# Shaping a minibinder against lysozyme

A tryptophan on a loop of lysozyme, the target, offers its broad ring to a site otherwise rich in tyrosines and charged side chains. The binder is a helical miniprotein of 73 residues. All structures and binding outcomes here are computed, not measured.

Target sequence: MTLNVIDISSWQTGINLGKDGVPADGVVIKATGGTGYVNPDCDRAFQEAIKSGKKVAVYHYAHEIGFQGTAEQEAEFFLQNVAGYIGKAILILDWESDNKHDVAWAKRWLDTVYEKTGIKPLFYTYTHMVNNYDFSSIGNADYGLWIANYLSDKPQGYSQPAPPISNGFPLTVMYQYTSSGKLPGWGGYLDLNVFYGTLEDWDLYATGSKRPEKENEEINNNKKEVATMHCIYERPMRDGKPNNDNGNTWGKYYCNGVNCRHIPYEDNVKLLKELYKKNNGHEMPVYTKEDWTIYAPWYKRLEEMFPVV

Starting binder: FDDEDDLTDEEKELLKDQFVVWLVPKMRRFKAQVKQPNDSPAAAVEQALSKARLEAHFDSLTPAQKALVTKLV

Computed backbone of the complex, before any changes:
């Protein structure tokens, strides 16, 4: 699922974002630059986009020439000017200015916004920057990437291209694929973006919330179907001799959905259970000698389908 | 970009740099916008900010890149 998104600044002052205006699922709006610039059209565009049912984001232009500050000063200035949008709009750092070598400045700005709001902002930059500077400190802190990469300068409408590879970021949240967008309702060119998610995903970024527990269970249940045939079970040792770990003539076996194998040590059992729980989000099924007795030897039926090796 | 009739092989190689490819459309847009009359104080501020940004980007280019950007813009 993808969303069609434009991004705008004061260059698009007065752009019609109503239901009869420019078509978009979401709008990213410049709010501030440096320690002193405020886009005078930001609130009008924000209010019009929200009223028409569009998703919204706001961005800060880092180190705006003439208004350069410290990361913390600029983050505070941004937050002061977007206070009414916090929890309603995605927050974004626009990283393209004269301090582009200073990755630590970008990280401090992002951390400052996160510390003060509880909401992780997105990080916008372009492919040249990702190829020439190491942003892994930002990617590893789970700040989402909005990447610019233009394969064509020709006029074009919305499309859904795959994002470029961006080392240091585990996923791309949004991709600005052209600044030569042509859409009904605006006479000039627009920046066009694809957001890789649903309307609900957009709201999670904007609020800093997690998906509702019920939806998370549905996603996890789909993953569970992939791993349905794994279990640990007890049975009498096939050779009649004591188990290695405890001298007991009952052993523990692992069915992996292809075959069954004797587990010689309790440390192996603990490892299998831990790995299964970490990978699947629930306990490994275990069938004990109380579940599968010598009088109800279901382990024999299982082993007919999954040979012991 | 690569379909310009008079680009040399060296110039085509320079277009593989994604900074040049990112910058050219922004400079074209600025050039088109400043040709339109606008006497509002807000437009004057935005024009000054955009000019400062684009001048800084252009000044960071190599001489070969500057020549190419000038040709394309």
């Amino acid at each position: 699922m993808t969303l069609n998104v434009i991004d705008i600044s004061s260059w698009q002052t007065g752009i019609n974002l109503g239901k009869d205006g420019v078509p978009a699922d979401g709008v990213v709006i410049k709010a501030t630059g440096g320690t002193g610039y405020v886009n005078p059209d930001c609130d009008r565009a924000f209010q019009e986009a929200i009223k028409s049912g569009k998703k919204v984001a706001v961005y800060h232009y880092a180190h705006e020439i003439g208004f350069q500050g410290t990361a913390e000063q600029e983050a505070e200035f941004f937050l002061q000017n977007v206070a009414g949008y916090i929890g309603k709009a995605i927050l974004i750092l626009d990283w393209e200015s004269d301090n582009k070598h200073d990755v630590a400045w970008a990280k401090r700005w992002l951390d400052t916004v996160y510390e003060k709001t509880g909401i992780k902002p997105l990080f916008y930059t372009y492919t040249h920057m990702v190829n020439n500077y190491d942003f892994s400190s930002i990617g590893n802190a789970d700040y989402g990437l909005w990447i610019a990469n233009y394969l064509s300068d020709k006029p074009q409408g919305y499309s859904q291209p795959a994002p470029p590879i961006s080392n240091g970021f585990p996923l791309t949240v949004m991709y600005q694929y052209t600044s030569s967008g042509k859409l009904p309702g605006w006479g000039g060119y627009l920046d066009l973006n694809v957001f890789y998610g649903t309307l609900e995903d957009w709201d999670l970024y904007a609020t800093g919330s997690k998906r509702p527990e019920k939806e998370n269970e549905e996603i996890n249940n789909n993953k569970k179907e992939v791993a349905t045939m794994h279990c640990i079970y007890e049975r009498p040792m096939r050779d009649g001799k004591p188990n290695n770990d405890n001298g007991n003539t009952w052993g523990k076996y692992y069915c992996n959905g292809v075959n069954c194998r004797h587990i010689p040590y309790e440390d192996n059992v603990k490892l299998l259970k831990e790995l299964y729980k970490k990978n699947n989000g629930h306990e490994m099924p275990v069938y004990t000698k109380e579940d599968w007795t010598i009088y109800a030897p279901w382990y024999k039926r299982l082993e007919e389908m999954f040979p012991v090796v | 970009f690569d379909d310009e009739d008079d680009l040399t092989d060296e110039e085509k190689e320079l277009l593989k740099d994604q900074f040049v490819v990112w910058l050219v459309p922004k400079m074209r847009r600025f050039k088109a916008q400043v040709k339109q009359p606008n006497d509002s104080p807000a437009a004057a501020v935005e024009q000054a900010l955009s000019k400062a940004r684009l001048e800084a980007h252009f000044d960071s280019l190599t001489p070969a890149q500057k020549a190419l950007v000038t040709k394309l813009v």

Each design makes replacements in the parent sequence, the best binder so far, and is compared with it.

## The edges of the interface

Binder Ser60, on helix 3, only grazes target Lys100. Does p.Ser60Glu do anything to binding at all?

Prediction: Yes, it strengthens it, and the replacement is kept. Glu60 forms a salt bridge with Lys100, probably helped by its longer reach as well as its charge.

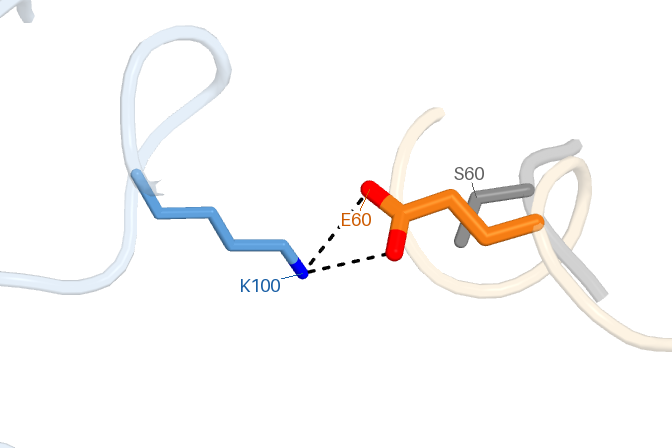
The p.Ser60Glu replacement beside target Lys100, with the old side chain gray, the new one orange and the target blue. In every panel, a dashed line is a polar contact in that particular model; the description keeps to bonds found in a majority of the models.

Binder Phe1 rests against target Asp153, and Pro25, on helix 2, against target Tyr150 and Asp153. Is p.Phe1Met + p.Pro25Phe better, worse or the same as the parent sequence?

Prediction: Better, and both replacements carry forward. Met1 makes no lasting contact, while Phe25 covers target Tyr150, Ser152 and Asp153. The broader ring, or relief of a helical proline, may explain the gain, though neither replacement is tested alone.

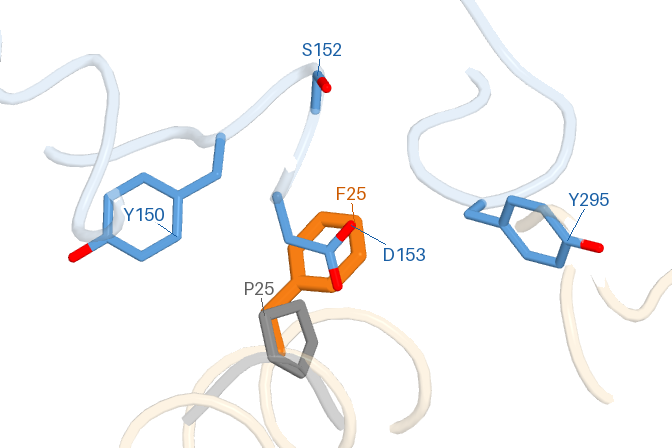
The p.Pro25Phe replacement near target Tyr150, Ser152 and Asp153, with the old binder overlaid on the new pose.

Binder Phe19, on helix 2, leans on target His128, and loop residue Gln36 brushes target Gly187 and Gly188. In what direction, if any, would p.Phe19Trp + p.Gln36Arg move binding?

Prediction: Sharply downward. Trp19 keeps His128 and adds target Lys100 and Tyr126, while Arg36 skims Gly187. These contacts do not explain the loss.

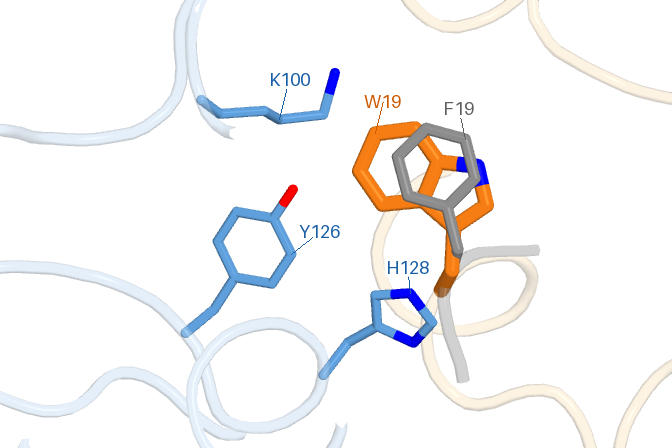
The p.Phe19Trp replacement with target Lys100, Tyr126 and His128.

## Around the target's tryptophan loop

Binder Arg28, on helix 2, pairs with target Asp153. Binder Glu46, on helix 3, lies against target Ser9, Ser10 and Trp11, hydrogen-bonds to Ser10 and Tyr37, and forms a salt bridge with Lys30. Does p.Arg28Phe + p.Glu46Tyr affect binding at all?

Prediction: Yes, it weakens it greatly. The binder cannot be placed reliably, so its new contacts are unknown. Trading two salt bridges for bulky, uncharged rings is a plausible cause.

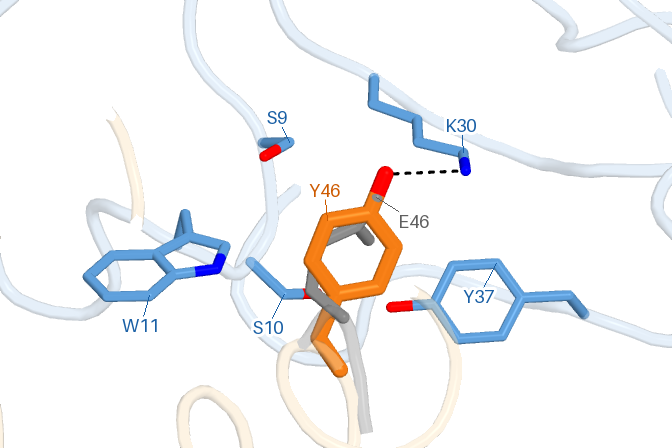
The p.Glu46Tyr replacement with target Ser10, Trp11, Lys30 and Tyr37.

Binder Lys16, on helix 1, has no stable partner. Along helix 3 from Glu46, binder Arg53 hydrogen-bonds to target Tyr61 and pairs with Glu64, close to the like charge of Lys30. Is p.Lys16Gln + p.Glu46Asp + p.Arg53Phe better, worse or the same for binding?

Prediction: Far worse. Gln16 stays unengaged, and Asp46 keeps target Lys30 but loses Tyr37. Phe53 leaves arginine's partners for target Glu96 and Tyr126. Either loss of polar bonds could be responsible.

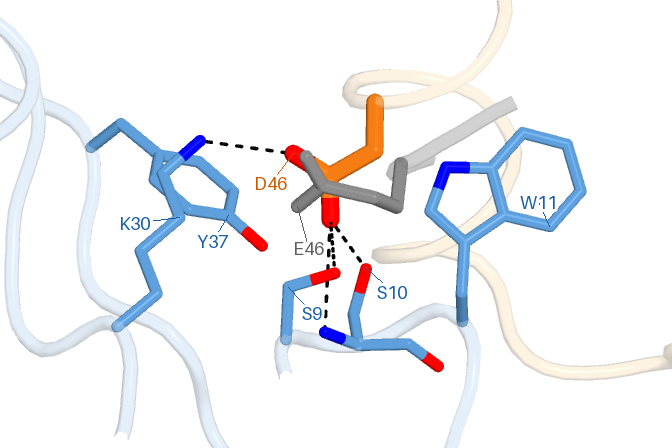
The p.Glu46Asp replacement with target Ser9, Ser10, Lys30 and Tyr37.

Binder Glu46 links the target's tryptophan loop with Lys30 and Tyr37. Which way, if any, would p.Glu46Ser alone move binding?

Prediction: Downward. Ser46 hydrogen-bonds to target Ser10 and the Trp11 backbone but misses Lys30 and Tyr37, suggesting that glutamate's length and charge suit this spot.

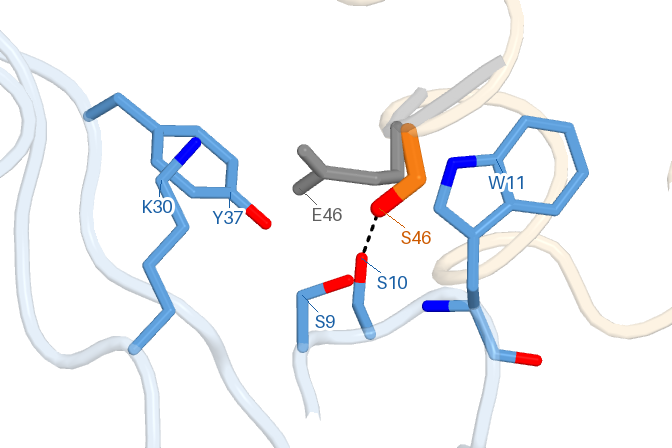
The p.Glu46Ser replacement with target Ser10, Trp11, Lys30 and Tyr37.

## Binder helix 2 and its surroundings

Binder Val21, on helix 2, has no persistent contact with the target. Does p.Val21Ser do anything to binding?

Prediction: Yes, it weakens it. Ser21 has none either, so contacts offer no explanation.

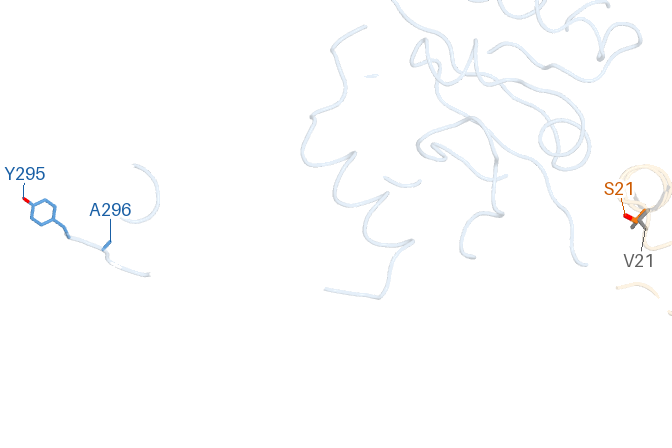
The p.Val21Ser replacement with target Tyr295 and Ala296.

Binder Lys16 likewise holds on to nothing in the target. Is p.Lys16Asp better, worse or the same as the parent sequence?

Prediction: About the same, so Lys16 stays. Asp16 also finds no partner, which probably explains why reversing the charge matters little.

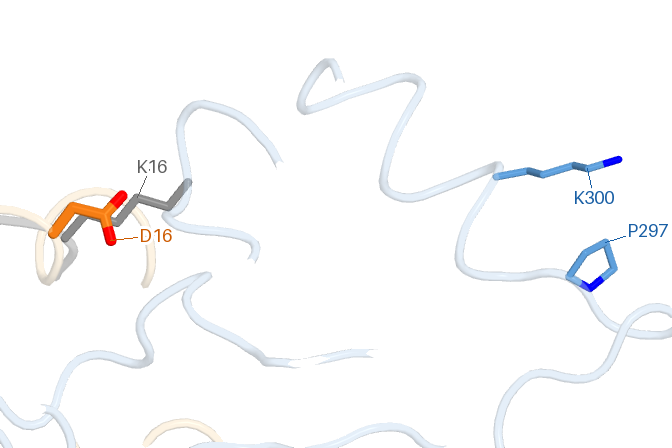
The p.Lys16Asp replacement with target Pro297 and Lys300.

In the binder, Leu15 on helix 1 lacks a regular contact, Arg29 on helix 2 touches target Ser179, and loop residue Asn38 hydrogen-bonds to the backbone of target Trp11. In what direction, if any, would p.Leu15Met + p.Arg29Lys + p.Asn38Pro move binding?

Prediction: Steeply downward. Met15 remains unengaged, and Lys29 keeps Ser179 and adds a salt bridge to target Asp191. Pro38 loses the bond to Trp11 and may distort its own loop, though its share of the loss is unknown.

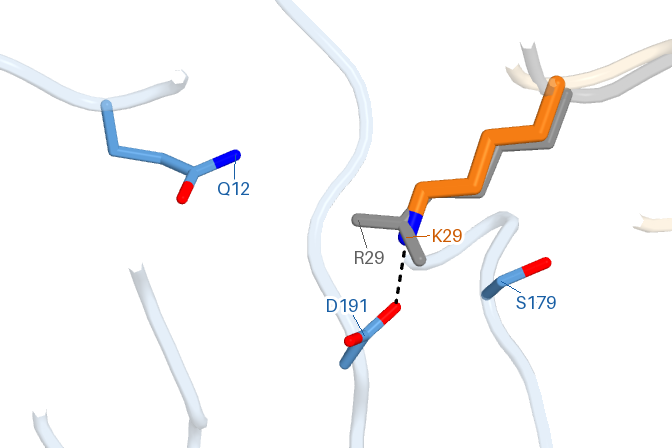
The p.Arg29Lys replacement with target Gln12, Ser179 and Asp191.

Binder Trp22, on helix 2, nestles among target Tyr126, Ala148 and Tyr150, while Gln47, on helix 3, touches target Trp11. Does p.Trp22Val + p.Gln47Phe change binding at all?

Prediction: Yes, it weakens it greatly. Phe47 still meets Trp11, but Val22 falls out of contact. Valine is probably too short to reach the tyrosines, although Phe47 may also contribute.

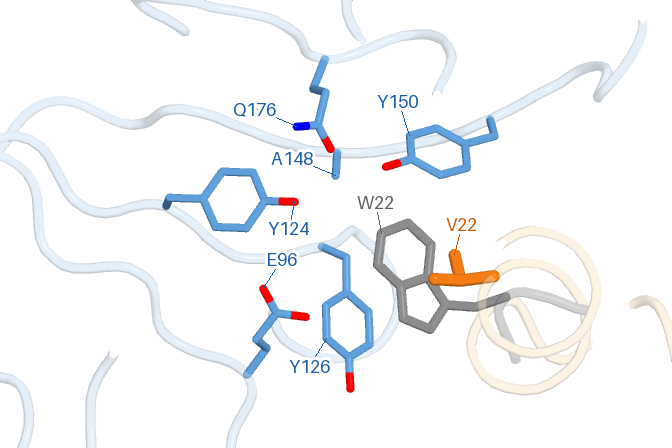
The p.Trp22Val replacement with target Tyr126, Ala148 and Tyr150.

Binder Gln18 and Phe19 both lie against target His128, Gln18 also hydrogen-bonds to target Asn131, and binder Gln47 meets target Trp11. Is p.Gln18Glu + p.Phe19Leu + p.Gln47Val better, worse or the same for binding?

Prediction: Much worse. Glu18 hydrogen-bonds to target Thr127, Asn131 and the His128 backbone, while Leu19 and Val47 keep the old partners. The contacts leave the drop unexplained.

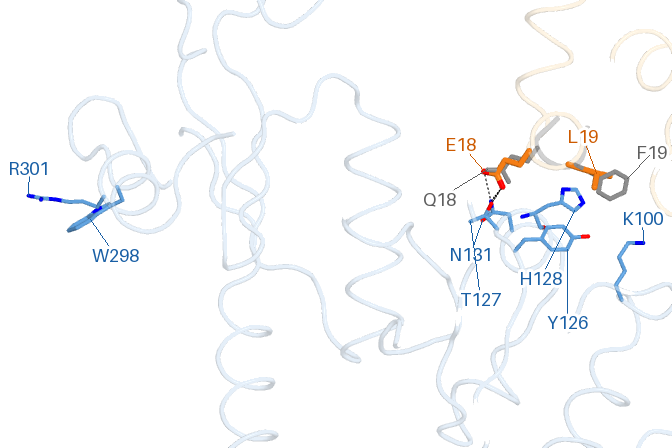
The p.Gln18Glu + p.Phe19Leu replacements with target Thr127, His128 and Asn131.

Binder Asp2, in the opening loop, grazes target Lys154, and Ala32, on helix 2, sits against target Tyr189. Which way, if any, would p.Asp2Asn + p.Ala32Leu shift binding?

Prediction: Downward. Asn2 loses that light touch, and Leu32 finds nothing beyond Tyr189. Lost charge near the lysine or extra bulk near the tyrosine might be the cost.

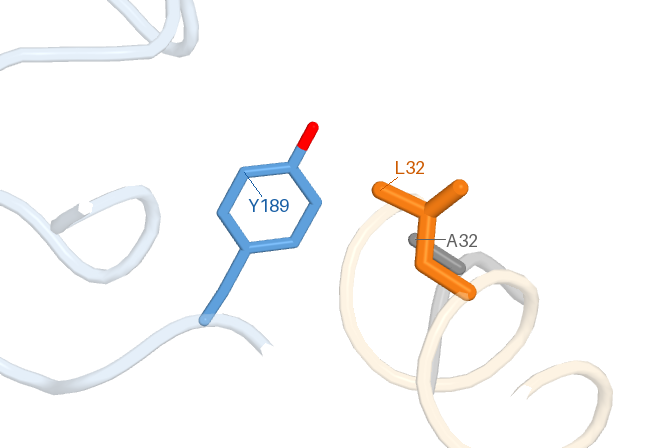
The p.Ala32Leu replacement beside target Tyr189.

## The target's tyrosines and acidic residues

In the binder, Met1 is unengaged, Arg53 bonds to target Tyr61 and Glu64, and Ala56, on helix 3, brushes target Ile65. Does p.Met1Gln + p.Arg53Asn + p.Ala56Met do anything to binding?

Prediction: Yes, it weakens it. Gln1 skims target Lys154, and Met56 settles against target Ser97 and Asp98. Asn53 keeps the Tyr61 hydrogen bond but loses the Glu64 salt bridge, which may outweigh those additions.

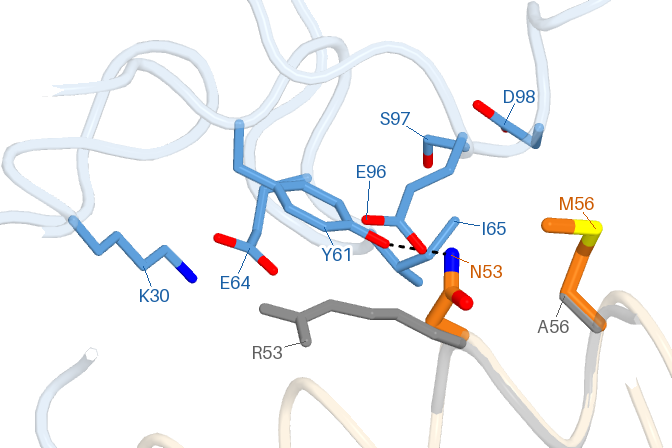
The p.Arg53Asn + p.Ala56Met replacements with target Tyr61, Glu64, Ser97 and Asp98.

Binder Val21 has no regular partner, Arg29 touches target Ser179, and Arg53 holds target Tyr61 and Glu64. Is p.Val21Leu + p.Arg29Phe + p.Arg53Gln better, worse or the same as the parent sequence?

Prediction: Worse. Leu21 stays unengaged, Phe29 spreads over target Tyr150, Asp153 and Ser179, and Gln53 hydrogen-bonds to target Tyr61 and Ser97. The missing Glu64 salt bridge is again a possible cause.

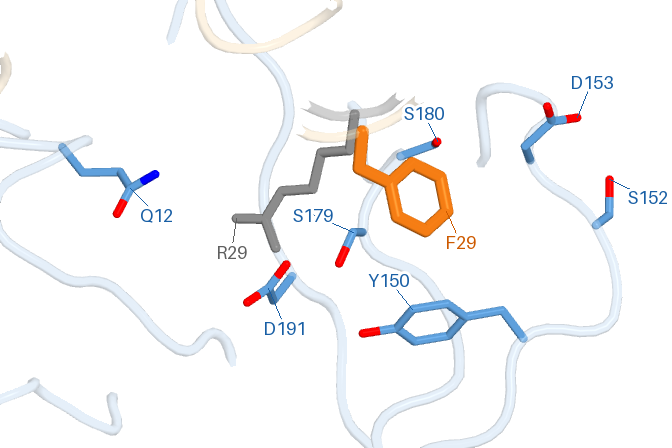
The p.Arg29Phe replacement with target Tyr150, Asp153 and Ser179.

Binder Trp22 lies against target Tyr126, Ala148 and Tyr150. On binder helix 3, Gln47 and Ser50 touch target Trp11, Ser50 with a hydrogen bond. In what direction, if any, would p.Trp22Arg + p.Gln47Ala + p.Ser50Glu move binding?

Prediction: Upward, and all three replacements are kept. Arg22 retains both tyrosines and adds a salt bridge to target Glu96 and a hydrogen bond to Tyr124. Ala47 still meets Trp11, while Glu50 hardly reaches it. Arginine's long stem and charged tip plausibly suit this aromatic, acidic patch, but its effect is not isolated.

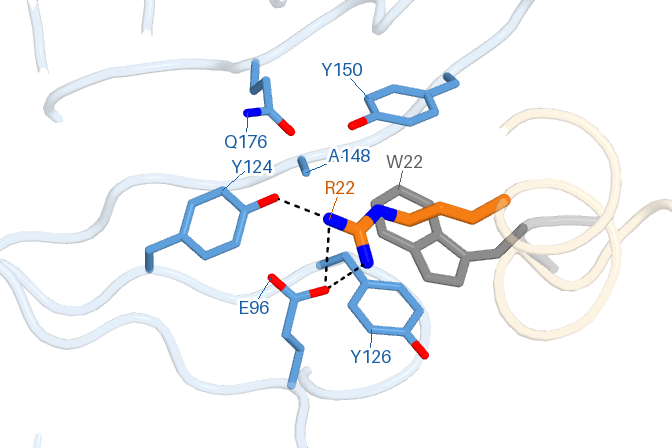
The p.Trp22Arg replacement with target Glu96, Tyr124, Tyr126 and Tyr150.

Binder loop residue Asp17 now hydrogen-bonds to target His128, and Arg29 engages target Ser179, Tyr189 and Asp191. Binder Val45, on helix 3, rests on target Tyr37. Does p.Asp17Glu + p.Arg29Met + p.Val45Asp affect binding at all?

Prediction: Yes, it weakens it greatly. Glu17 and Asp45 only graze the old partners. Met29 touches target Ser180 and Tyr189 but loses the Asp191 salt bridge and the bond to the Ser179 backbone. All three replacements may contribute.

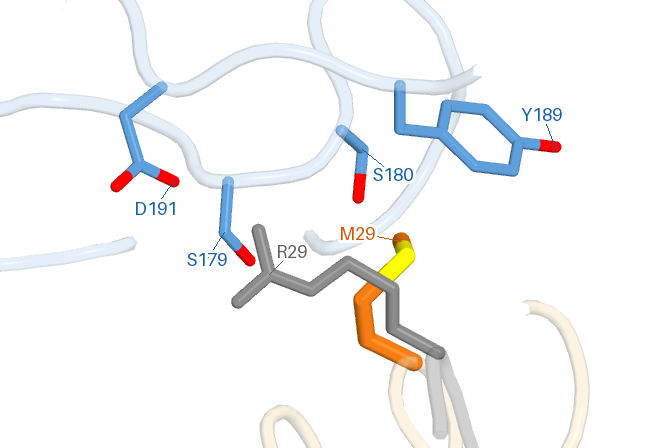
The p.Arg29Met replacement with target Ser179, Ser180, Tyr189 and Asp191.

## The whole interface

The best design carries p.Phe1Met + p.Trp22Arg + p.Pro25Phe + p.Gln47Ala + p.Ser50Glu + p.Ser60Glu. It is predicted to bind far better than the start, with a confidently modelled interface.

Final binder: MDDEDDLTDEEKELLKDQFVVRLVFKMRRFKAQVKQPNDSPAAAVEAALEKARLEAHFDELTPAQKALVTKLV

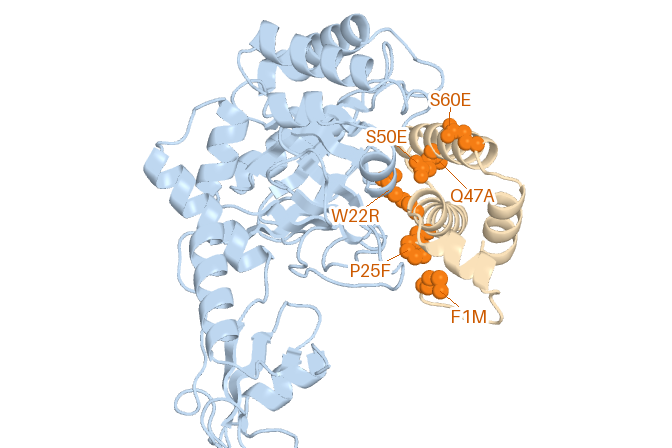
The final complex, with the target pale blue, the binder pale orange and side chains that differ from the start as orange spheres.

The predictions favor long, charged side chains that reach opposite charges on the target. On binder helix 3, Glu46 pairs with target Lys30 and Glu60 with target Lys100, and single replacements support both. Combined replacements more tentatively favor binder arginines at 22, 28, 29 and 53, facing target Glu96, Asp153, Asp191 and Glu64 respectively.

The favored design also sets nonpolar groups against the target's rings: binder Phe25 on Tyr150, Phe19 on His128, Val45 on Tyr37 and Phe30 on Trp11. The predictions argue against shortening Glu46 or putting serine at 21 and, less certainly, against a small residue at 22, proline at 38, or giving up salt bridges for extra packing.